Reading a nanobody interface with NudL

The starting design is a nanobody (VHH) modelled against NudL, a putative Nudix hydrolase from Ectothiorhodospiraceae. All structures and binding effects here are computed and would need experimental confirmation.

Target: MTVPVQSCWVRERFAAARMPVRAAIPEDAPLHPAAVLVPLVERPEGLHLILTRRTPHLRAHAGQISFPGGRIEPHDPSSLAAALREAEEEIGLSQTSVELLGSLPEYPTGTGFRIQPWVGLVDPQAHLVPDPVEVDEIFEVPLQYVLDVTNHRPHPVSHGGRRYRLCAIPYRDYYIWGATAAILRDLYRLLADCPEAPETP

Starting binder: EVQLVESGGGLVQPGGSLRLSCVGSGRISIYYRYGWYRQAPGQEPEFLARIRGNGKTYYADSVKGRFTISRDLAKSTVYLQMDYLKPEDTAVYYCNAEGPGFSPEAWGQGTQVTVSS

The predicted pose of the binder on its target:
């Protein structure tokens, strides 16, 4: 059974939702603070996620799919402010075009960051312009596609002699994995925490 | 990995000016965000300025209007122009490079600036 994915439903889910609990990251952990915006936009077919393909510059991060975001700068008054500033700079998204819905648990990356995700509804009339230095492409993924767990694939990685099963979400020619897929998994868990669970094949 | 080397520090009188330089290994890349920080003894590091790949700049309130970050891609160099220097600006100044996304950052070894009569 497919979960309905419209703005009103998502607003109600965030208003009623209990944040999934993740183990607290110690304040003094050696992780640099970062923030991302998880932008949702309503289209005639339903809600879509706005994502970016990063401009290739290093082999390890060439063409990576990510949310708008970056490090929290010392001049940012909050992690939310950092997420909104980065979205404006990277994809031209005006902060006044974003309705904040809430947050998701912080995610620690293997590259030394702690990412605070913020979820927002974007004005459908917002005009997005990529900063070509940082963003190669802006694209959309139907939220319903992400909420369908049959589109989630295991992505095994090895780190420090241990094996981990991370999540990946292939969509058309895009391969969403790593921190981005983990955050989308948290979004899925928050939105699907209702009387019905998504069908699994 | 980018390596960074700062220079241009020294002793200057109050009200004077200095220009710090930060040379990156090979050529500096527009895909990196470059910044300047300073640290006085016994203090936490203080952010001063940042320049993004598209040329946009940011400044800490404590130095806004007095310090200017810039870069010269042909010389592979990032600059910090410091004007109207005060004794409170005495510190070790560090250059920093942040790659795009959530890649690790690089730091230089620092250059001493002393503002004293």
């Amino acid at each position: 059974m497919t979960v309905p994915v419209q703005s009103c439903w998502v607003r109600e889910r965030f208003a009623a939702a209990r944040m999934p609990v993740r183990a607290a990251i110690p304040e003094d952990a050696p992780l640099h603070p970062a923030a991302v915006l998880v932008p949702l936009v309503e289209r005639p077919e339903g809600l879509h996620l706005i994502l970016t393909r990063r401009t290739p510059h290093l082999r390890a991060h060439a063409g990576q799919i990510s949310f708008p975001g970056g490090r929290i700068e010392p001049h940012d008054p909050s992690s939310l402010a950092a997420a909104l500033r980065e979205a404006e700079e990277e994809i031209g998204l005006s902060q006044t075009s974003v309705e904040l819905l809430g947050s998701l648990p912080e995610y620690p990356t293997g590259t030394g960051f702690r990412i605070q995700p913020w979820v927002g509804l974007v004005d459908p009339q917002a005009h997005l312009v990529p900063d070509p230095v940082e963003v190669d492409e802006i694209f959309e993924v139907p939220l319903q596609y992400v909420l369908d767990v049959t589109n989630h694939r295991p992505h095994p990685v090895s780190h420090g002699g241990r094996r981990y099963r991370l999540c990946a979400i292939p969509y058309r020619d895009y391969y969403i994995w790593g921190a981005t897929a983990a955050i989308l998994r948290d979004l899925y868990r928050l939105l699907a925490d209702c009387p019905e669970a998504p069908e699994t094949p | 990995e980018v390596q960074l080397v700062e220079s241009g520090g020294g002793l200057v009188q109050p009200g004077g000016s200095l220009r710090l330089s930060c040379v990156g290994s090979g050529r500096i890349s527009i895909y990196y965000r470059y910044g300047w920080y300073r640290q006085a003894p016994g203090q936490e590091p203080e952010f001063l300025a940042r320049i993004r790949g598209n040329g946009k700049t940011y400044y800490a309130d404590s130095v806004k209007g007095r310090f200017t970050i810039s870069r010269d891609l042909a010389k592979s160099t990032v600059y910090l122009q410091m004007d109207y220097l005060k004794p409170e600006d005495t510190a070790v100044y560090y250059c920093n490079a942040e790659g795009p996304g959530f890649s690790p950052e690089a730091w230089g070894q620092g250059t001493q600036v002393t503002v004293s009569s």

Numbering is sequential along each chain, not by an antibody scheme. Binder R33 (CDR1) and R52 (CDR2) face an acidic patch formed by target E86, E89, E90 and E134, while binder R50 (CDR2) pairs with target E73. In CDR3, F102 rests against target A34, V36, G70, F113 and I115. Each variant is compared with the parent sequence, the best design so far. Residues belong to the binder unless marked as the target's.

Problem. If we swap in E98→D and P100→E, both in CDR3, is the binder predicted to hold on any differently?

Solution. Yes, it loses much of its predicted hold. In the parent, E98 forms a salt bridge with target R71 and P100 touches target H57. The variant cannot be placed reliably, so its contacts are unknown. Added negative charge near an acidic surface may be unwelcome.

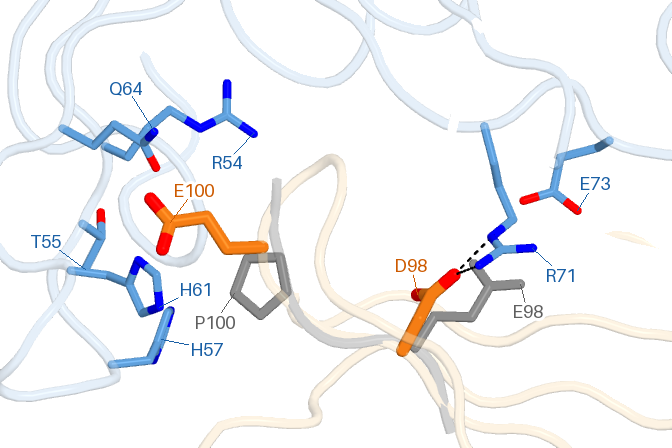
P100→E and E98→D near target H57, R71 and E73, with old side chains gray, new ones orange and target residues blue. Here and below, any dashes link polar atoms that lie close in one sampled model; a bond that most other predictions lack is treated as absent in the text.

Problem. If P100→S and F102→W were made in CDR3, would predicted binding suffer?

Solution. Yes, and the pose becomes uncertain. Serine lacks the rigidity of the proline beside target H57, and tryptophan may be too bulky for F102's hydrophobic site.

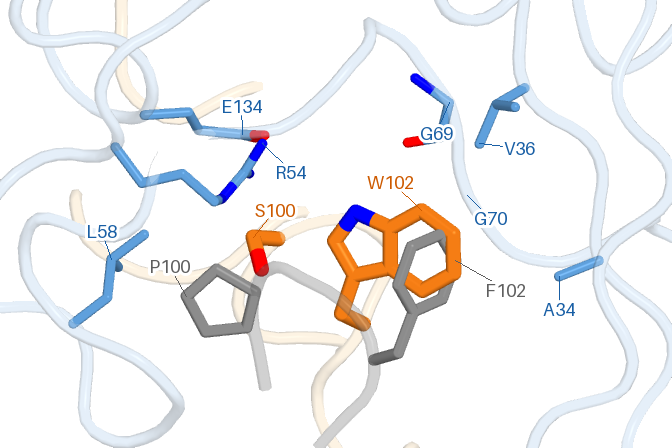
F102→W and P100→S near target A34, V36, R54 and L58.

Problem. In the model, do R52→K in CDR2 and E98→S in CDR3 tighten or loosen the complex?

Solution. They loosen the modelled complex, leaving no dependable pose. Serine cannot replace E98's salt bridge to target R71, and lysine may not reproduce R52's bridges to target E86, E89 and E134.

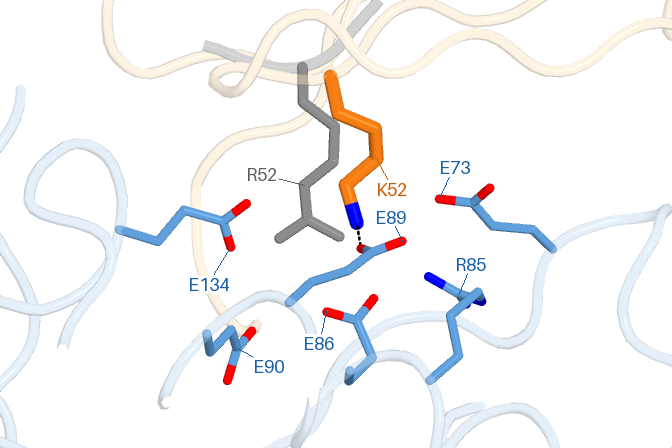
R52→K near target E86, E89 and E134.

Problem. Tighter or looser predicted binding after Y31→A in CDR1 and G99→E in CDR3?

Solution. Tighter, and both substitutions carry forward. Position 31 trades contact with target T55 and H57 for target V133, while P100 shifts from target H57 to E134. G99 had no steady partner, but E99 lies against target L58 and R59 and hydrogen-bonds to the backbone of target R59 and A60. This new anchor plausibly helps, though neither substitution is tested alone.

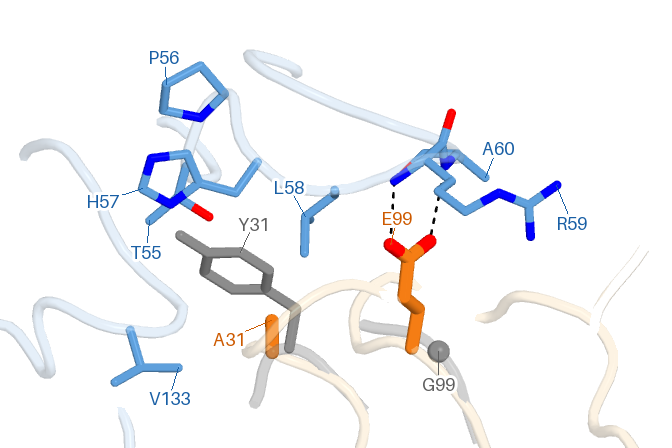
Y31→A and G99→E near target H57, R59, A60 and V133.

Problem. With Y58→M in CDR2 and G101→D in CDR3, is the variant a stronger or weaker predicted binder than its parent?

Solution. A weaker one. M58 keeps contact with target H75 and reaches target E73 and R85, but loses tyrosine's hydrogen bond to target E89. D101 exchanges a backbone hydrogen bond to target H61 for a salt bridge with target R54, which apparently does not cover the losses.

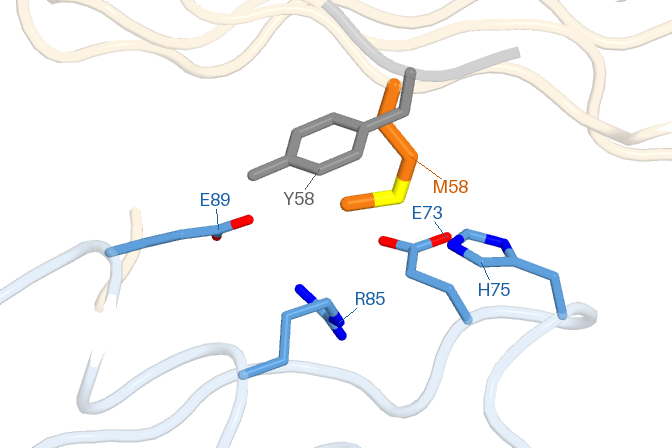
Y58→M near target E73, H75, R85 and E89.

Problem. If we swap in R52→N in CDR2 and E98→R in CDR3, does the predicted hold change?

Solution. Yes, the binder is predicted to hold on better, and both substitutions join the parent sequence. N52 gives up arginine's salt bridges for a hydrogen bond to target E89, but escapes repulsion from target R85. R33 now bridges to target E89, though it also nears target R85. R98 pairs with target E73, which E98 repelled, while still lying against the now like-charged target R71. The charges may be better distributed overall.

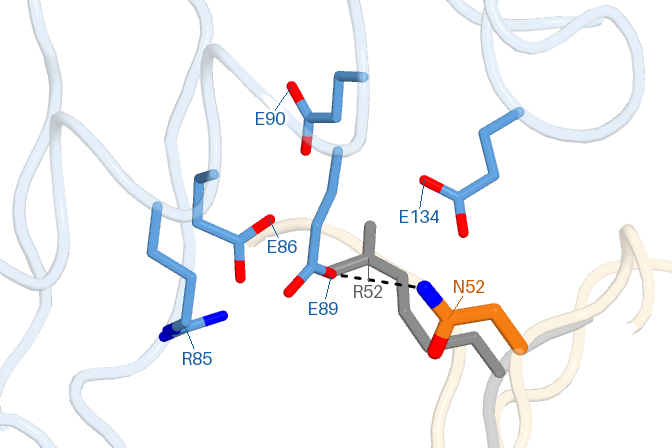
R52→N near target R85, E86 and E89.

Problem. If N54→R in CDR2 and E105→D in CDR3 were made, would predicted binding suffer?

Solution. Yes, badly. R54 loses asparagine's hydrogen bond to target D131 and bonds to the backbone of target E89 instead. The shorter D105 keeps its salt bridge with target R71 but no longer nestles against it. R33 also loses its bridge to target E90, suggesting a disturbed fit.

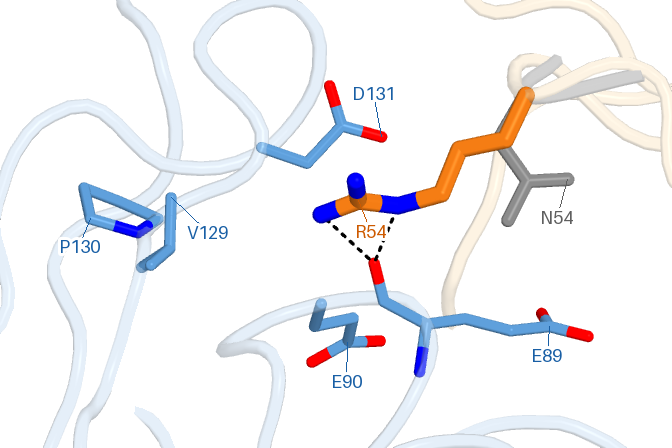
N54→R near target E89 and D131, with the old binder laid onto the new pose.

Problem. In the model, do R33→D in CDR1 and F102→V in CDR3 tighten or loosen the complex?

Solution. They loosen the modelled complex greatly, and no reliable pose emerges. Aspartate would repel the four target glutamates that R33 pairs with, and valine probably underfills F102's site.

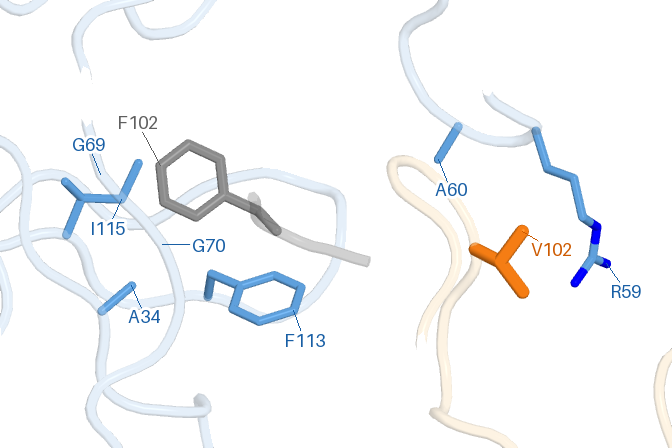
F102→V near target A34, F113 and I115, with the variant laid onto the parent's pose.

Problem. Tighter or looser predicted binding after I30→Q in CDR1 and F102→H in CDR3?

Solution. Far looser, with an uncertain placement. I30 leans on target H57, and F102 on a largely nonpolar surface. Both replacements are more polar, so keeping a ring at 102 may not be enough.

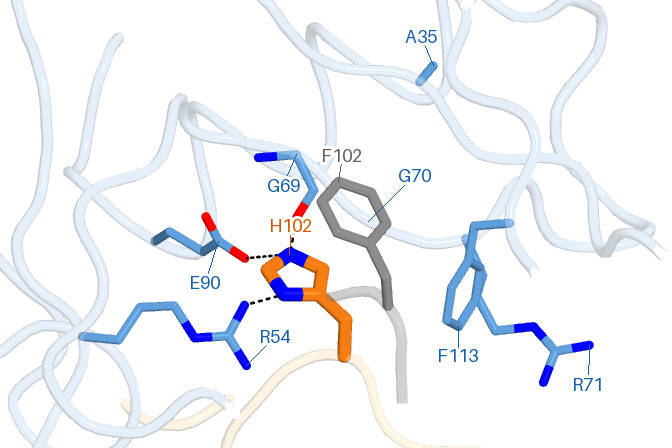
F102→H near target G69, G70 and F113.

Problem. Does R33→N in CDR1 with P100→E in CDR3 make a stronger or weaker predicted binder?

Solution. A much weaker one, lacking a trustworthy pose. Neutral asparagine cannot make R33's salt bridges. P100 touches target L58 and E134 and has a backbone hydrogen bond to target R54, so glutamate here probably meets a like charge.

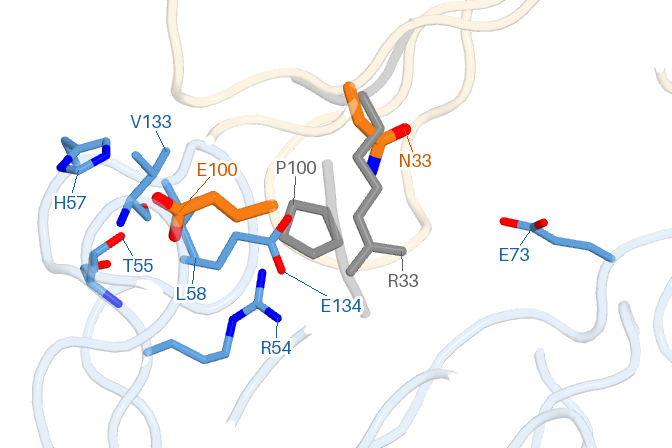
P100→E and R33→N near target L58, E73 and E134, with the variant laid onto the parent's pose.

Problem. If we swap in S29→N in CDR1 and R50→K in CDR2, does the predicted hold change?

Solution. Not really, and the parent stays. Position 29 only grazes the target's H57–R59 loop either way. K50 lies less snugly against target E73 but preserves the salt bridges to target E73 and E89, suggesting that charge matters more than shape here.

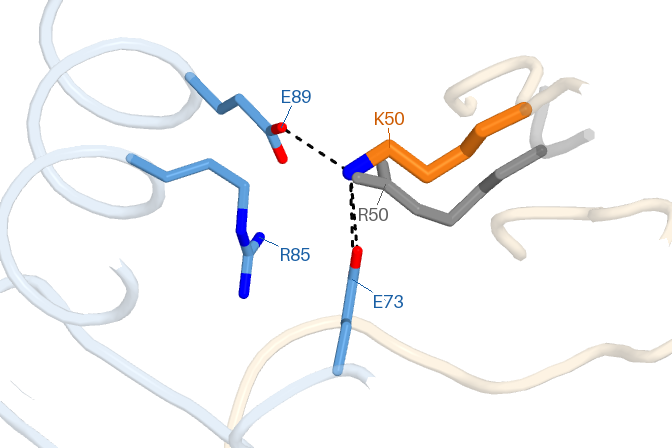
R50→K near target E73, R85 and E89.

Problem. If A31→M in CDR1 and S103→Q in CDR3 were made, would predicted binding suffer?

Solution. Yes. M31 reaches target T55 and H57, as tyrosine did, but I30 loses target H57 and E99 loses target L58. Q103 lacks serine's backbone hydrogen bond to target R71. The larger side chains may unsettle both loops.

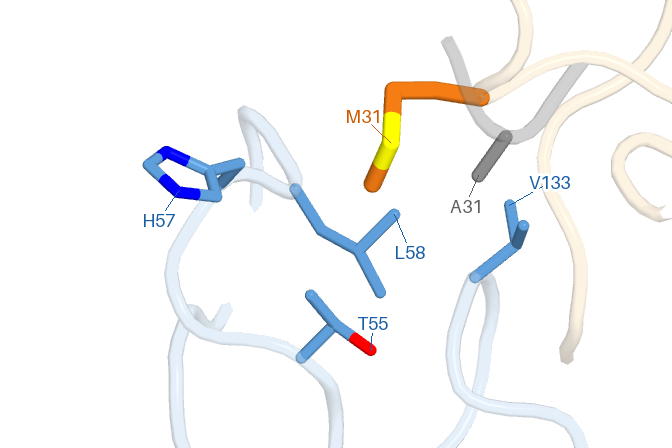
A31→M near target T55, H57 and L58.

Problem. In the model, do G53→N in CDR2 and F102→G in CDR3 tighten or loosen the complex?

Solution. They loosen the modelled complex sharply, and its pose is unresolved. G53 only brushes target V133, though asparagine might strain its turn. Removing F102's ring would leave the hydrophobic site empty.

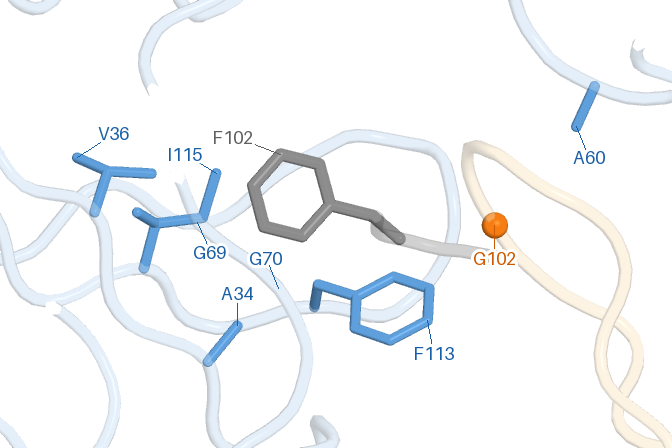
F102→G near target A34, V36, F113 and I115, with the variant laid onto the parent's pose.

Problem. Tighter or looser predicted binding after N52→R in CDR2 and R98→D in CDR3?

Solution. Much looser. R52 regains salt bridges to target E89 and E134, but R33 loses its bridge to target E89. D98 pairs with target R71 instead of E73. This roughly reverses the earlier charge rearrangement, supporting that pair without separating its members.

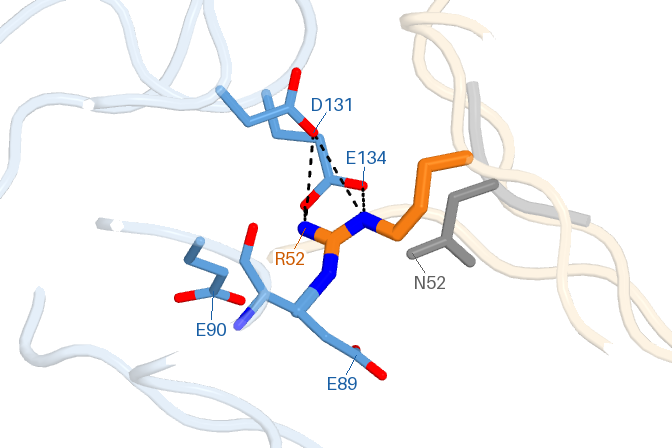
N52→R near target E89, E90 and E134.

Problem. With S29→N and Y34→F, both in CDR1, is the variant a stronger or weaker predicted binder?

Solution. A stronger one, and both carry forward. N29 again just skims the target's H57–R59 loop, and position 34 has no steady target contact before or after. The contacts do not explain the gain.

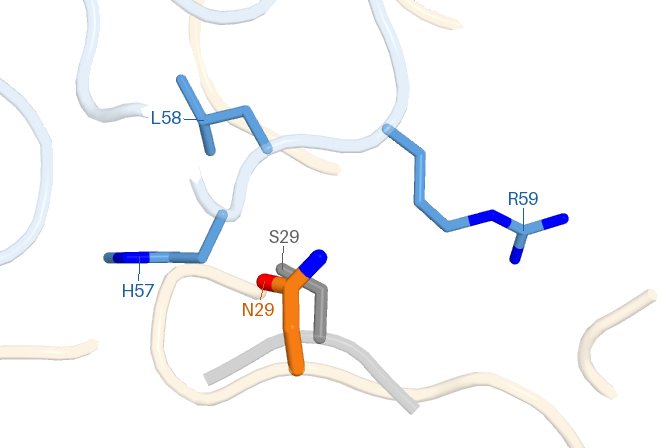
S29→N near target H57, L58 and R59.

Problem. If we swap in R50→Q in CDR2 and G101→E in CDR3, does the predicted hold change?

Solution. Yes, much of the predicted hold is lost. Q50 hydrogen-bonds to target H75 but forfeits the bridges to target E73 and E89. E101 bridges to target R54, but glycine's backbone bond with target R71 disappears, as do P100's contacts with target R54 and L58. A side chain at 101 may displace the loop.

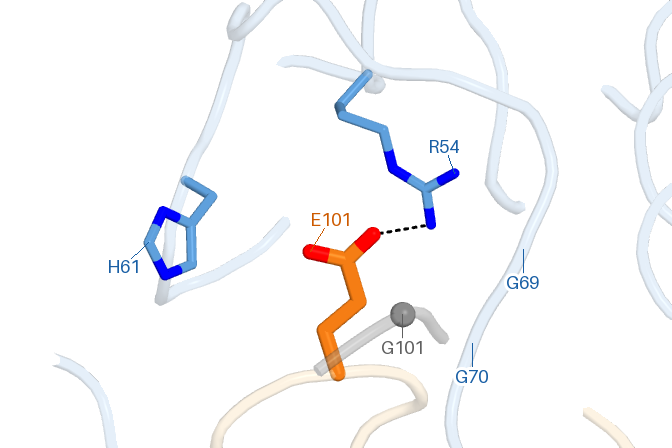
G101→E near target R54, H61, G69 and G70.

The best design carries S29→N, Y31→A, Y34→F, R52→N, E98→R and G99→E. It is predicted to bind far better than the start, with a confidently modelled interface.

Final binder: EVQLVESGGGLVQPGGSLRLSCVGSGRINIAYRFGWYRQAPGQEPEFLARINGNGKTYYADSVKGRFTISRDLAKSTVYLQMDYLKPEDTAVYYCNAREPGFSPEAWGQGTQVTVSS

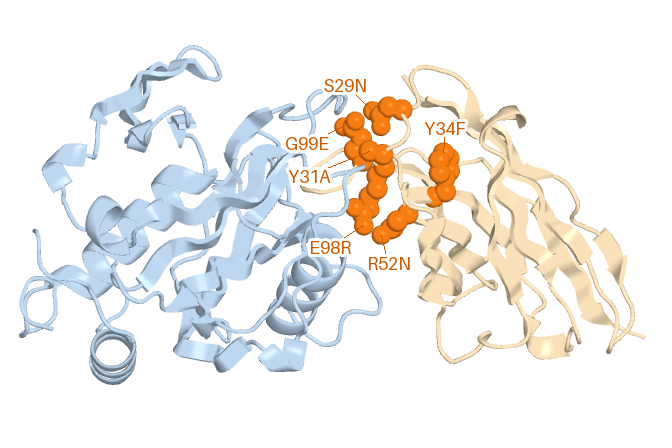
The final complex, with the target pale blue, the binder pale orange and side chains that differ from the start as orange spheres.

Because substitutions come in pairs, lessons about single positions remain inferences. The predictions favor phenylalanine at 102 for the target's hydrophobic site, arginine at 33 for its glutamate cluster, and a positive charge at 50 for target E73 and E89. They favor neutral N52 together with R98, and a small residue at 31 together with E99, which grips the backbone of target R59 and A60. They also favor keeping P100, G101 and S103 for their backbone hydrogen bonds, N54 for target D131 and E105 for target R71. They disfavor variants that resize F102 or make it polar, remove the charge at 33 or 50, or put acids at 100 or 101.